The target was a GIY-YIG nuclease family protein from Bacillota: MIDKKEAKSAYKLQEKLGAVVAYKNISKNKFYLDIAPDLPGFKNRFEFSRKTGIGVPLAIDKDWKSDDFELLVLEELKKDELQTPKAFKEDLKTLKEIWLEKFADKDLY

The starting binder was a nanobody (VHH), numbered sequentially along its chain: QLQLVESGGGLVQAGGSMRLSCAASRNVRLLTVGWHRQAPGKQRELVAKIFLSQINYADSVKGRFTISRDNTKNTVYLQMNSLKVEDTAVYYCAAESRSTKELYWGQGTQVTVSS

Co-folded model of the target and the binder:
């Protein structure tokens, strides 16, 4: 049984987890890196996009319906409660910059 | 290649304050930067580290020490307040490149806390 305070805490914890992610086109071995300020929500939207064929970044849209994509979680980042959503998003963008350096030898959209 | 230069160490009375600086030769924004210390006869221990907005402290310094970063000066600071004789050590700045995992150390700066 979950009381109101525990439900609020679980909701806040769910929003506190972000990540740098990659859409991987499996057949082309080609990647698109993105940030996910709400990783659980991002995963749900990814699965929705697989079912419907819409709602993906423009860069991969042409291949989305014809090719199989996998979602990779490259690195998670936990948001501090006192950090603003804007500041957290900036941290994720900086983290994505680091991952783009690691992906320098990969084929990118 | 990353170069790290510590400064700000010296002699201070117990209860006093001191600020250490770690100047990096290039972009600290993309690095994990930390302060370690080594007291005579003891192993080197992590004191504090910073990456992005994430900060960690050793239990022994929480509430007394503050780590901060100035990206425009490529410098990381350690503000040490309420110093104790037990804080006496050589303090080392360390930085890790997250993309290559290369680890870099400074030369160390002595902090001596007198009673």
């Amino acid at each position: 049984m979950i009381d109101k305070k525990e439900a609020k805490s679980a909701y806040k914890l769910q929003e506190k987890l972000g990540a740098v992610v990659a859409y991987k086109n499996i057949s082309k071995n080609k990647f698109y890196l993105d940030i996910a300020p709400d990783l659980p929500g991002f995963k749900n939207r990814f699965e929705f996009s697989r079912k419907t064929g819409i709602g993906v970044p423009l860069a991969i849209d042409k291949d989305w319906k014809s090719d199989d994509f996998e979602l990779l979680v490259l690195e998670e980042l936990k948001k501090d409660e006192l950090q603003t959503p804007k500041a957290f998003k900036e941290d994720l963008k900086t983290l994505k910059e680091i991952w783009l350096e690691k992906f320098a030898d990969k084929d990118l959209y | 290649q990353l170069q790290l230069v510590e400064s700000g160490g010296g002699l201070v009375q117990a209860g006093g304050s001191m600020r250490l600086s770690c100047a990096a030769s290039r972009n600290v924004r993309l690095l994990t930067v930390g302060w370690h210390r080594q007291a005579p006869g003891k192993q080197r221990e992590l004191v504090a580290k910073i990456f992005l907005s994430q900060i960690n402290y050793a239990d022994s310094v929480k509430g007394r020490f503050t780590i901060s970063r100035d990206n425009t000066k490529n410098t990381v600071y350690l503000q040490m307040n309420s110093l104790k004789v037990e804080d006496t050590a050589v303090y080392y700045c360390a930085a890790e490149s997250r993309s290559t995992k290369e680890l870099y150390w400074g030369q160390g700066t002595q902090v001596t806390v007198s009673s």

All structures and binding effects described here were computed, not measured.

Candidate 1 changed binder leucine 30 to valine and arginine 98 to phenylalanine, which shifted predicted binding very unfavorably from the starting design. Leu30 in CDR1 had rested against target Glu97 and Ile98. Arg98 in CDR3 had made a salt bridge with target Glu75, packed against Ile98 and hydrogen-bonded through its backbone to Lys102. The variant could not be placed reliably on the target. Losing the salt bridge may have mattered, but the two mutations could not be separated, and neither was kept.

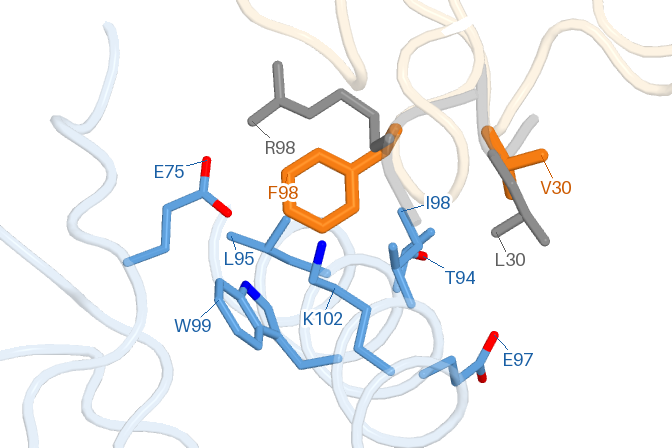
Binder leucine 30 to valine and arginine 98 to phenylalanine, with old side chains in gray, new ones in orange and target residues, including Glu75, Glu97 and Ile98, in blue. These views use one predicted model apiece and draw its polar contacts as dashes; the text follows the consensus of the predictions, so the two can differ.

For candidate 2, binder leucine 30 to lysine with glutamine 54 to arginine, the predicted verdict was improved binding. Lys30 retained the packing against target Glu97 and Ile98 and added salt bridges to Glu97 and Glu101. In CDR2, Arg54 stayed against target Leu77 and exchanged the glutamine's hydrogen bond to the Lys78 backbone for a salt bridge with Glu75. Both mutations brought positive charge to acidic surfaces, plausibly explaining their joint benefit, and this candidate became the current lead.

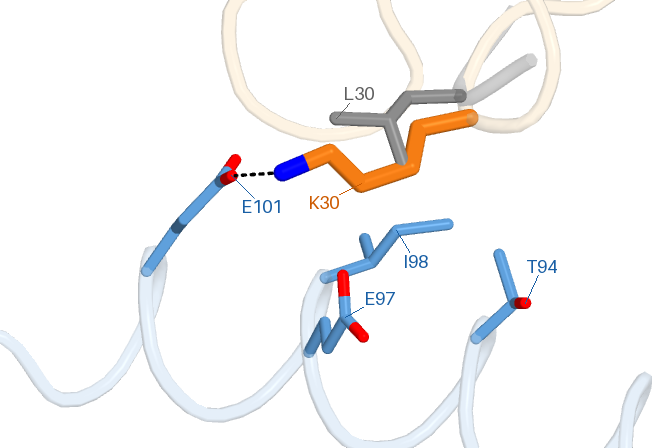
Binder leucine 30 to lysine, with target Thr94, Glu97, Ile98 and Glu101.

The modeled complex of candidate 3 suggested that changing binder serine 53 to asparagine tightened binding relative to the current lead. This CDR2 residue kept its backbone hydrogen bond to target Asp91, while gaining packing against Leu77 and Gln83 and hydrogen bonds to Gln83 and the Lys78 backbone. The longer amide side chain apparently reached more polar partners, enough to outweigh a new approach of binder Arg98 to the like-charged target Lys102. Asn53 joined Lys30 and Arg54 in the current lead.

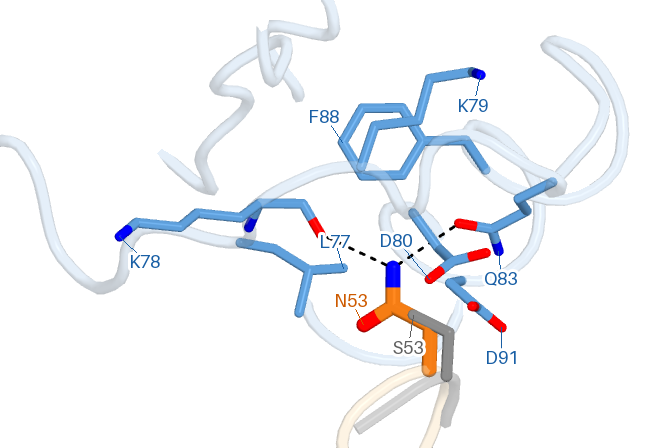
Binder serine 53 to asparagine, with target Leu77, Lys78, Gln83 and Asp91.

In simulations, candidate 4, binder lysine 30 to histidine, was predicted to bind far less favorably than the current lead. No dependable binding orientation emerged. Histidine is shorter than lysine and mostly neutral, so it probably could not sustain the salt bridges to target Glu97 and Glu101. The lysine was retained.

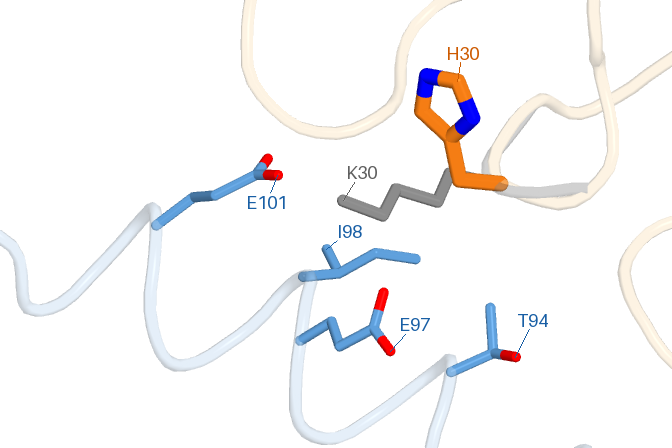
Binder lysine 30 to histidine, superimposed on the earlier pose beside target Glu97, Ile98 and Glu101.

Once binder serine 99 was changed to glutamate in candidate 5, the predicted interaction was severely undermined. Ser99 in CDR3 had hydrogen-bonded to target Glu101, whereas the glutamate only lay against target Lys102. The lost bond and the added negative charge near an acidic helix were likely causes, and the mutation was dropped.

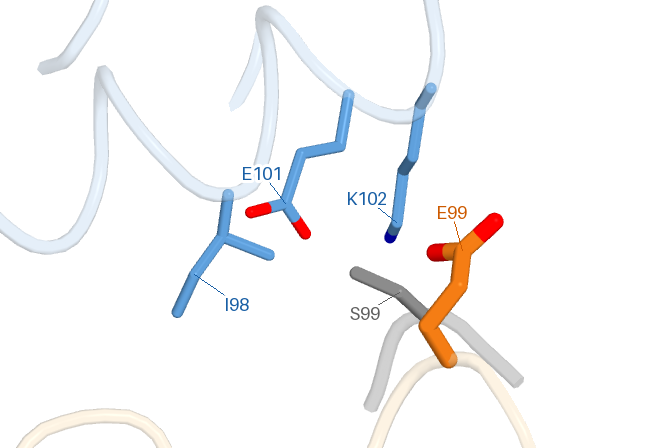
Binder serine 99 to glutamate, with target Ile98, Glu101 and Lys102.

Candidate 6 placed lysine 30 to glutamate and arginine 54 to leucine in the current lead, shifting computed binding sharply for the worse. Binder Lys30 had paired with target Glu97 and Glu101, while binder Arg54 had engaged target Glu75, Leu77 and the Glu76 backbone. The variant's placement was uncertain, but reversing one charge and removing another presumably spoiled the match to both acidic patches. The pair was discarded.

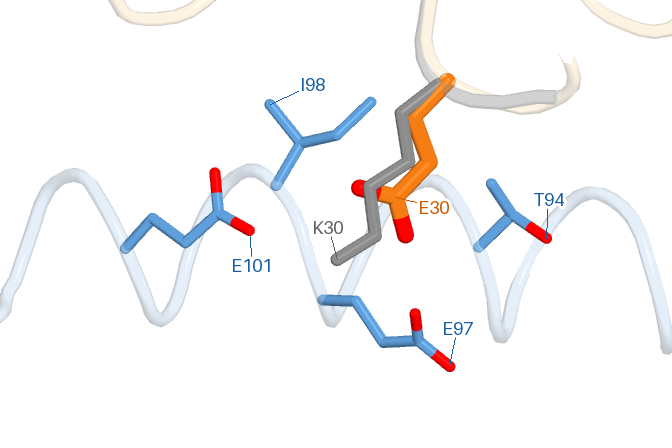
Binder lysine 30 to glutamate, overlaid on the earlier pose with target Glu97, Ile98 and Glu101.

For candidate 7, binder asparagine 53 to isoleucine with arginine 98 to serine, the computed verdict was much worse binding. Ile53 packed against target Leu77, Asp80 and Gln83 but made none of the asparagine's hydrogen bonds. Binder Ser98 lacked the salt bridge to target Glu75 and only grazed Ile98 and Lys102. Either loss of polar contacts could have been responsible, and the current lead stood.

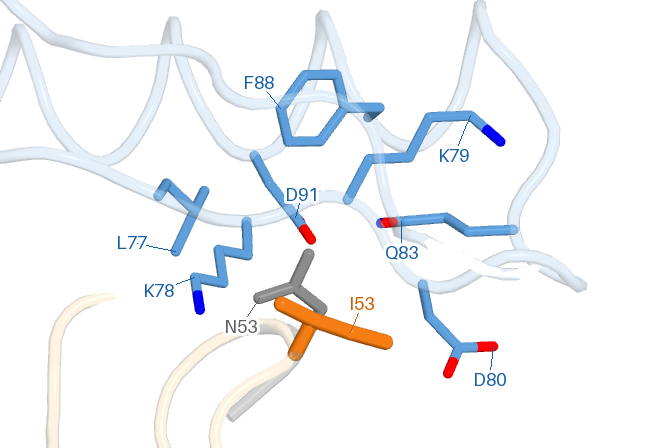
Binder asparagine 53 to isoleucine, with target Leu77, Asp80, Gln83 and Asp91.

The model of candidate 8 suggested that binder arginine 29 to tyrosine with arginine 54 to asparagine greatly loosened binding. Tyr29 in CDR1 leaned on target Thr94, as the arginine had. Binder Asn54 hydrogen-bonded to the target Lys78 backbone but gave up the contacts with Glu75, Glu76 and Leu77. Nearby, binder Asn53 lost target Leu77 and Lys78, and binder Leu52 lost target Leu95. This pointed to a disturbed CDR2, although neither mutation was tested alone. Both were set aside.

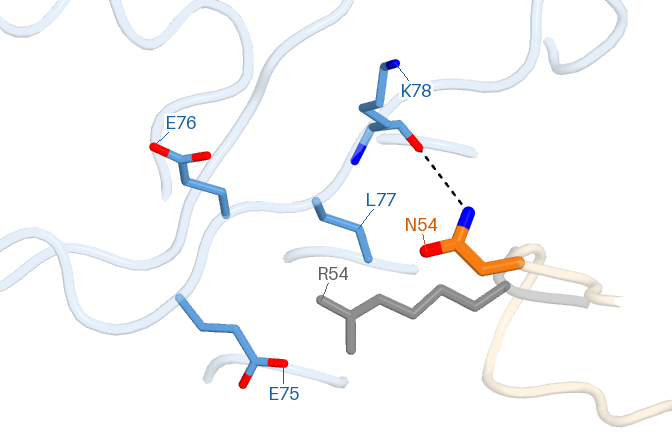
Binder arginine 54 to asparagine, with target Glu75, Glu76, Leu77 and Lys78.

In simulations of the complex, candidate 9, binder asparagine 53 to phenylalanine, was predicted to bind less favorably than the current lead. The ring rested on target Asp80 and Gln83, but the Leu77 contact and the hydrogen bonds to Lys78, Gln83 and Asp91 disappeared. Binder Leu52 also left target Leu95, and binder Arg98 no longer sat close to target Lys102. As with isoleucine, nonpolar packing seemed a poor substitute for hydrogen bonding, so the asparagine stayed.

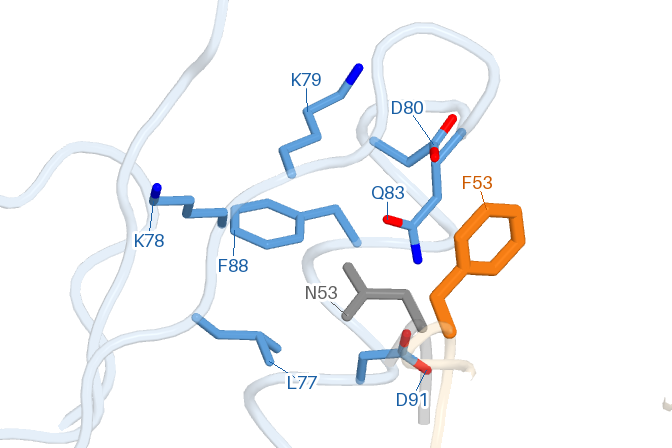
Binder asparagine 53 to phenylalanine, with target Leu77, Asp80, Gln83 and Asp91.

Once candidate 10 changed binder phenylalanine 51 to proline and arginine 54 to asparagine, the modeled interaction was greatly weakened. Phe51 in CDR2 had covered the hydrophobic target residues Leu95 and Ile98, and binder Arg54 had paired with target Glu75. No trustworthy arrangement of the complex was found. The mutations removed an aromatic ring and a charge, and proline may also have distorted the backbone. Neither was adopted.

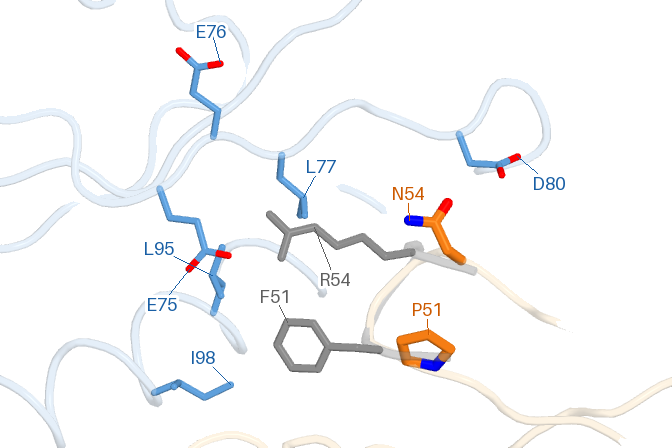
Binder phenylalanine 51 to proline and arginine 54 to asparagine, with target Glu75, Leu77, Leu95 and Ile98.

Arginine 29 to lysine and phenylalanine 51 to methionine, placed in the current lead as candidate 11, shifted predicted binding very unfavorably. Binder Lys29 still touched target Thr94, but Met51 found no lasting contact in place of the ring's packing on target Leu95 and Ile98. The rest of CDR2 rearranged: Leu52 lost target Leu95, Asn53 traded target Leu77 and Lys78 for more contact with Asp91, and Arg54 gained a hydrogen bond to the target Lys78 backbone. Loss of the ring seemed the likelier cause, though it was not isolated, and the pair was rejected.

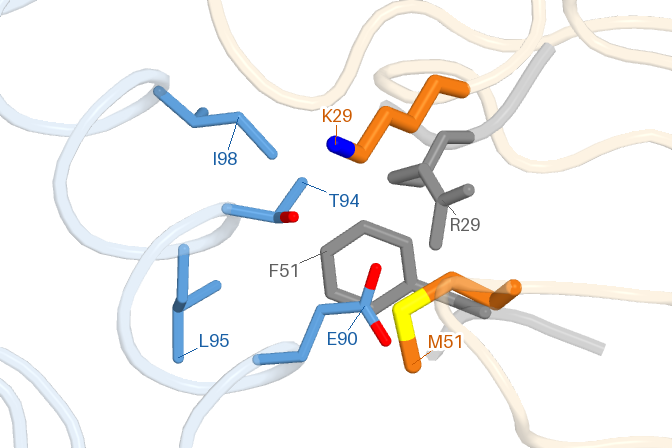
Binder arginine 29 to lysine and phenylalanine 51 to methionine, with target Glu90, Thr94, Leu95 and Ile98.

For candidate 12, binder leucine 52 to histidine with arginine 54 to tyrosine, the predicted verdict was far poorer binding. Leu52 had nestled against target Asp91, Thr94 and Leu95, and binder Arg54 had made a salt bridge to target Glu75 that tyrosine could not supply. The complex was too uncertain to show new contacts or which mutation mattered more. The current lead was unchanged.

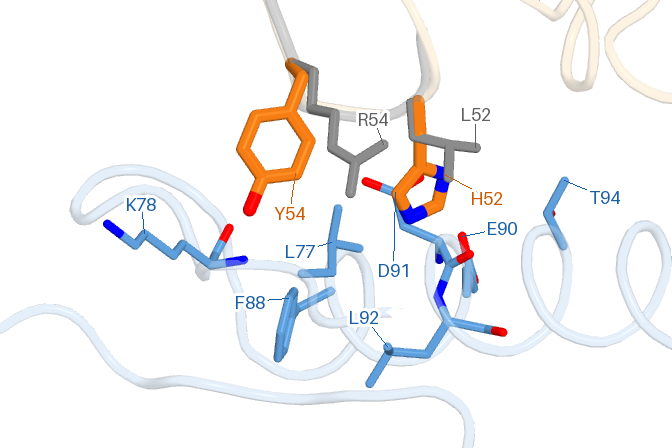
Binder leucine 52 to histidine and arginine 54 to tyrosine, overlaid on the earlier pose with target Leu77, Asp91 and Thr94.

The modeled complex of candidate 13 suggested that reverting binder lysine 30 to leucine loosened binding greatly. Leucine still packed against target Glu97 and Ile98, but the salt bridges to Glu97 and Glu101 were gone. Binder Leu52 lost target Leu95, and binder Asn53 lost target Leu77 and Lys78. New contacts from binder Asn53, Arg54 and Ser99 to target Asp91, Lys78 and Lys102, respectively, did not compensate. This single reversion showed that the lysine mattered in its own right, most likely through its charge, and the lysine was kept.

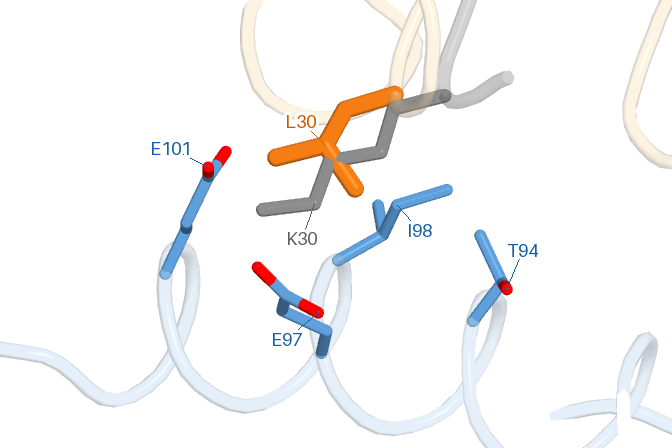
Binder lysine 30 to leucine, with target Thr94, Glu97, Ile98 and Glu101.

In simulations, candidate 14, binder lysine 30 to asparagine with serine 99 to arginine, was predicted to bind much less favorably than the current lead. Both original residues had engaged target Glu101, and the variant had no well-defined position on the target. A new positive charge in CDR3 apparently did not replace the one removed from CDR1, though the arginine's own effect remained unknown. Neither mutation was carried forward.

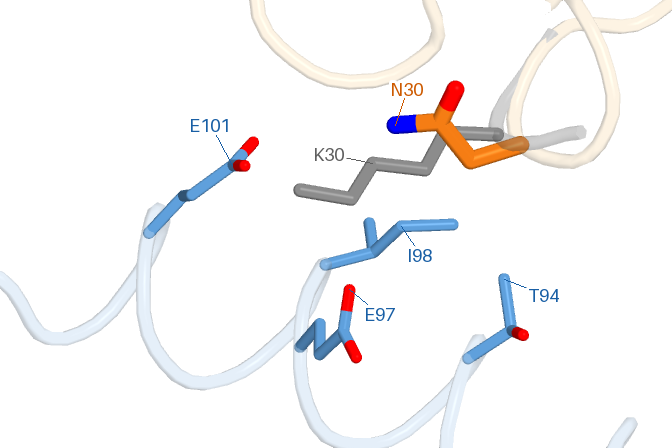
Binder lysine 30 to asparagine, superimposed on the earlier pose with target Glu97, Ile98 and Glu101.

Once binder leucine 52 was changed to histidine alone in candidate 15, the predicted interaction was severely undermined. Again the binder could not be positioned reliably, so this mutation sufficed for a loss like that of candidate 12. A flat, polar ring probably fitted poorly where leucine had packed against target Asp91, Thr94 and Leu95. The leucine remained.

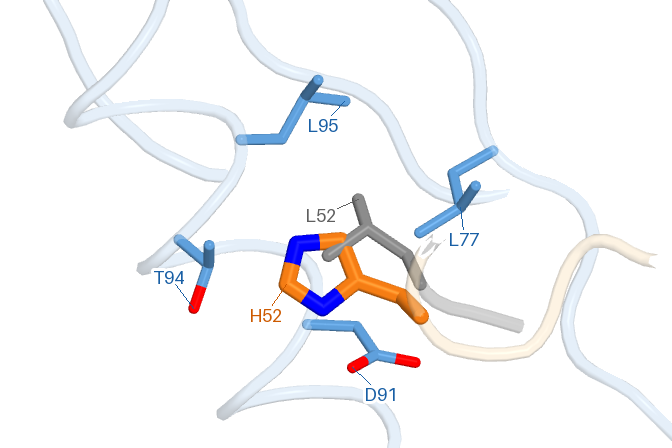
Binder leucine 52 to histidine, overlaid on the earlier pose with target Leu77, Asp91, Thr94 and Leu95.

Lysine 30 to valine and leucine 52 to arginine, placed in the current lead as candidate 16, shifted computed binding strongly for the worse. The model gave no credible geometry from which to read contacts. Valine could not form salt bridges with target Glu97 and Glu101, and arginine put a long, charged side chain where leucine had met target Leu95. Either could have contributed, and both were dropped.

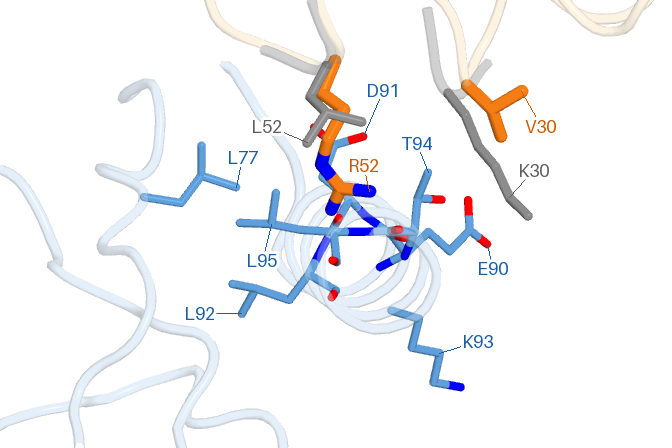
Binder lysine 30 to valine and leucine 52 to arginine, superimposed on the earlier pose with target Asp91, Thr94 and Leu95.

The best design overall was candidate 3, which carried leucine 30 to lysine, serine 53 to asparagine and glutamine 54 to arginine. It was predicted to bind far better than the starting nanobody, through a confidently modeled interface.

Its sequence was: QLQLVESGGGLVQAGGSMRLSCAASRNVRKLTVGWHRQAPGKQRELVAKIFLNRINYADSVKGRFTISRDNTKNTVYLQMNSLKVEDTAVYYCAAESRSTKELYWGQGTQVTVSS

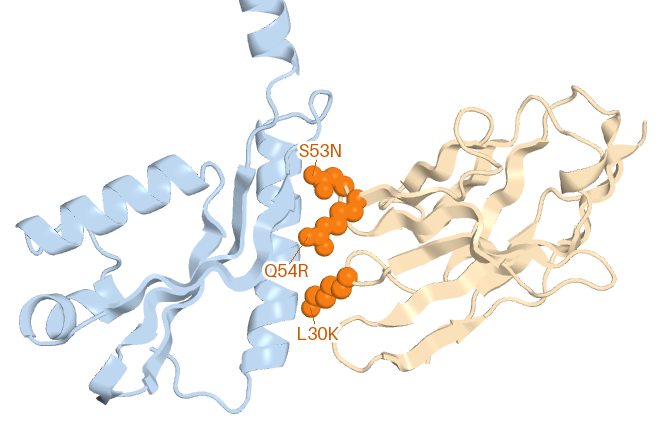
The whole final complex, with the target in pale blue, the binder in pale orange and side chains that differ from the start as orange spheres.

Against this target, the predictions favored a hydrophobic center flanked by positive charges. Binder Phe51 and Leu52 formed the center, against the target helix bearing Asp91, Thr94, Leu95 and Ile98. On one side, binder Lys30 paired with target Glu97 and Glu101, and the small, neutral Ser99 hydrogen-bonded to target Glu101. On the other, binder Arg54 and Arg98 paired with target Glu75, while binder Asn53 supplied an amide for target Gln83 and the Lys78 backbone. Single mutations supported the preferences at binder positions 30, 52, 53 and 99, whereas those at 51, 54 and 98 rested on paired mutations, and the needs of position 29 stayed unresolved. The predictions disfavored neutral or acidic residues at binder position 30, histidine at 52, hydrophobic residues at 53 and glutamate at 99, and, less certainly, loss of the ring at 51 or of the arginines at 54 and 98.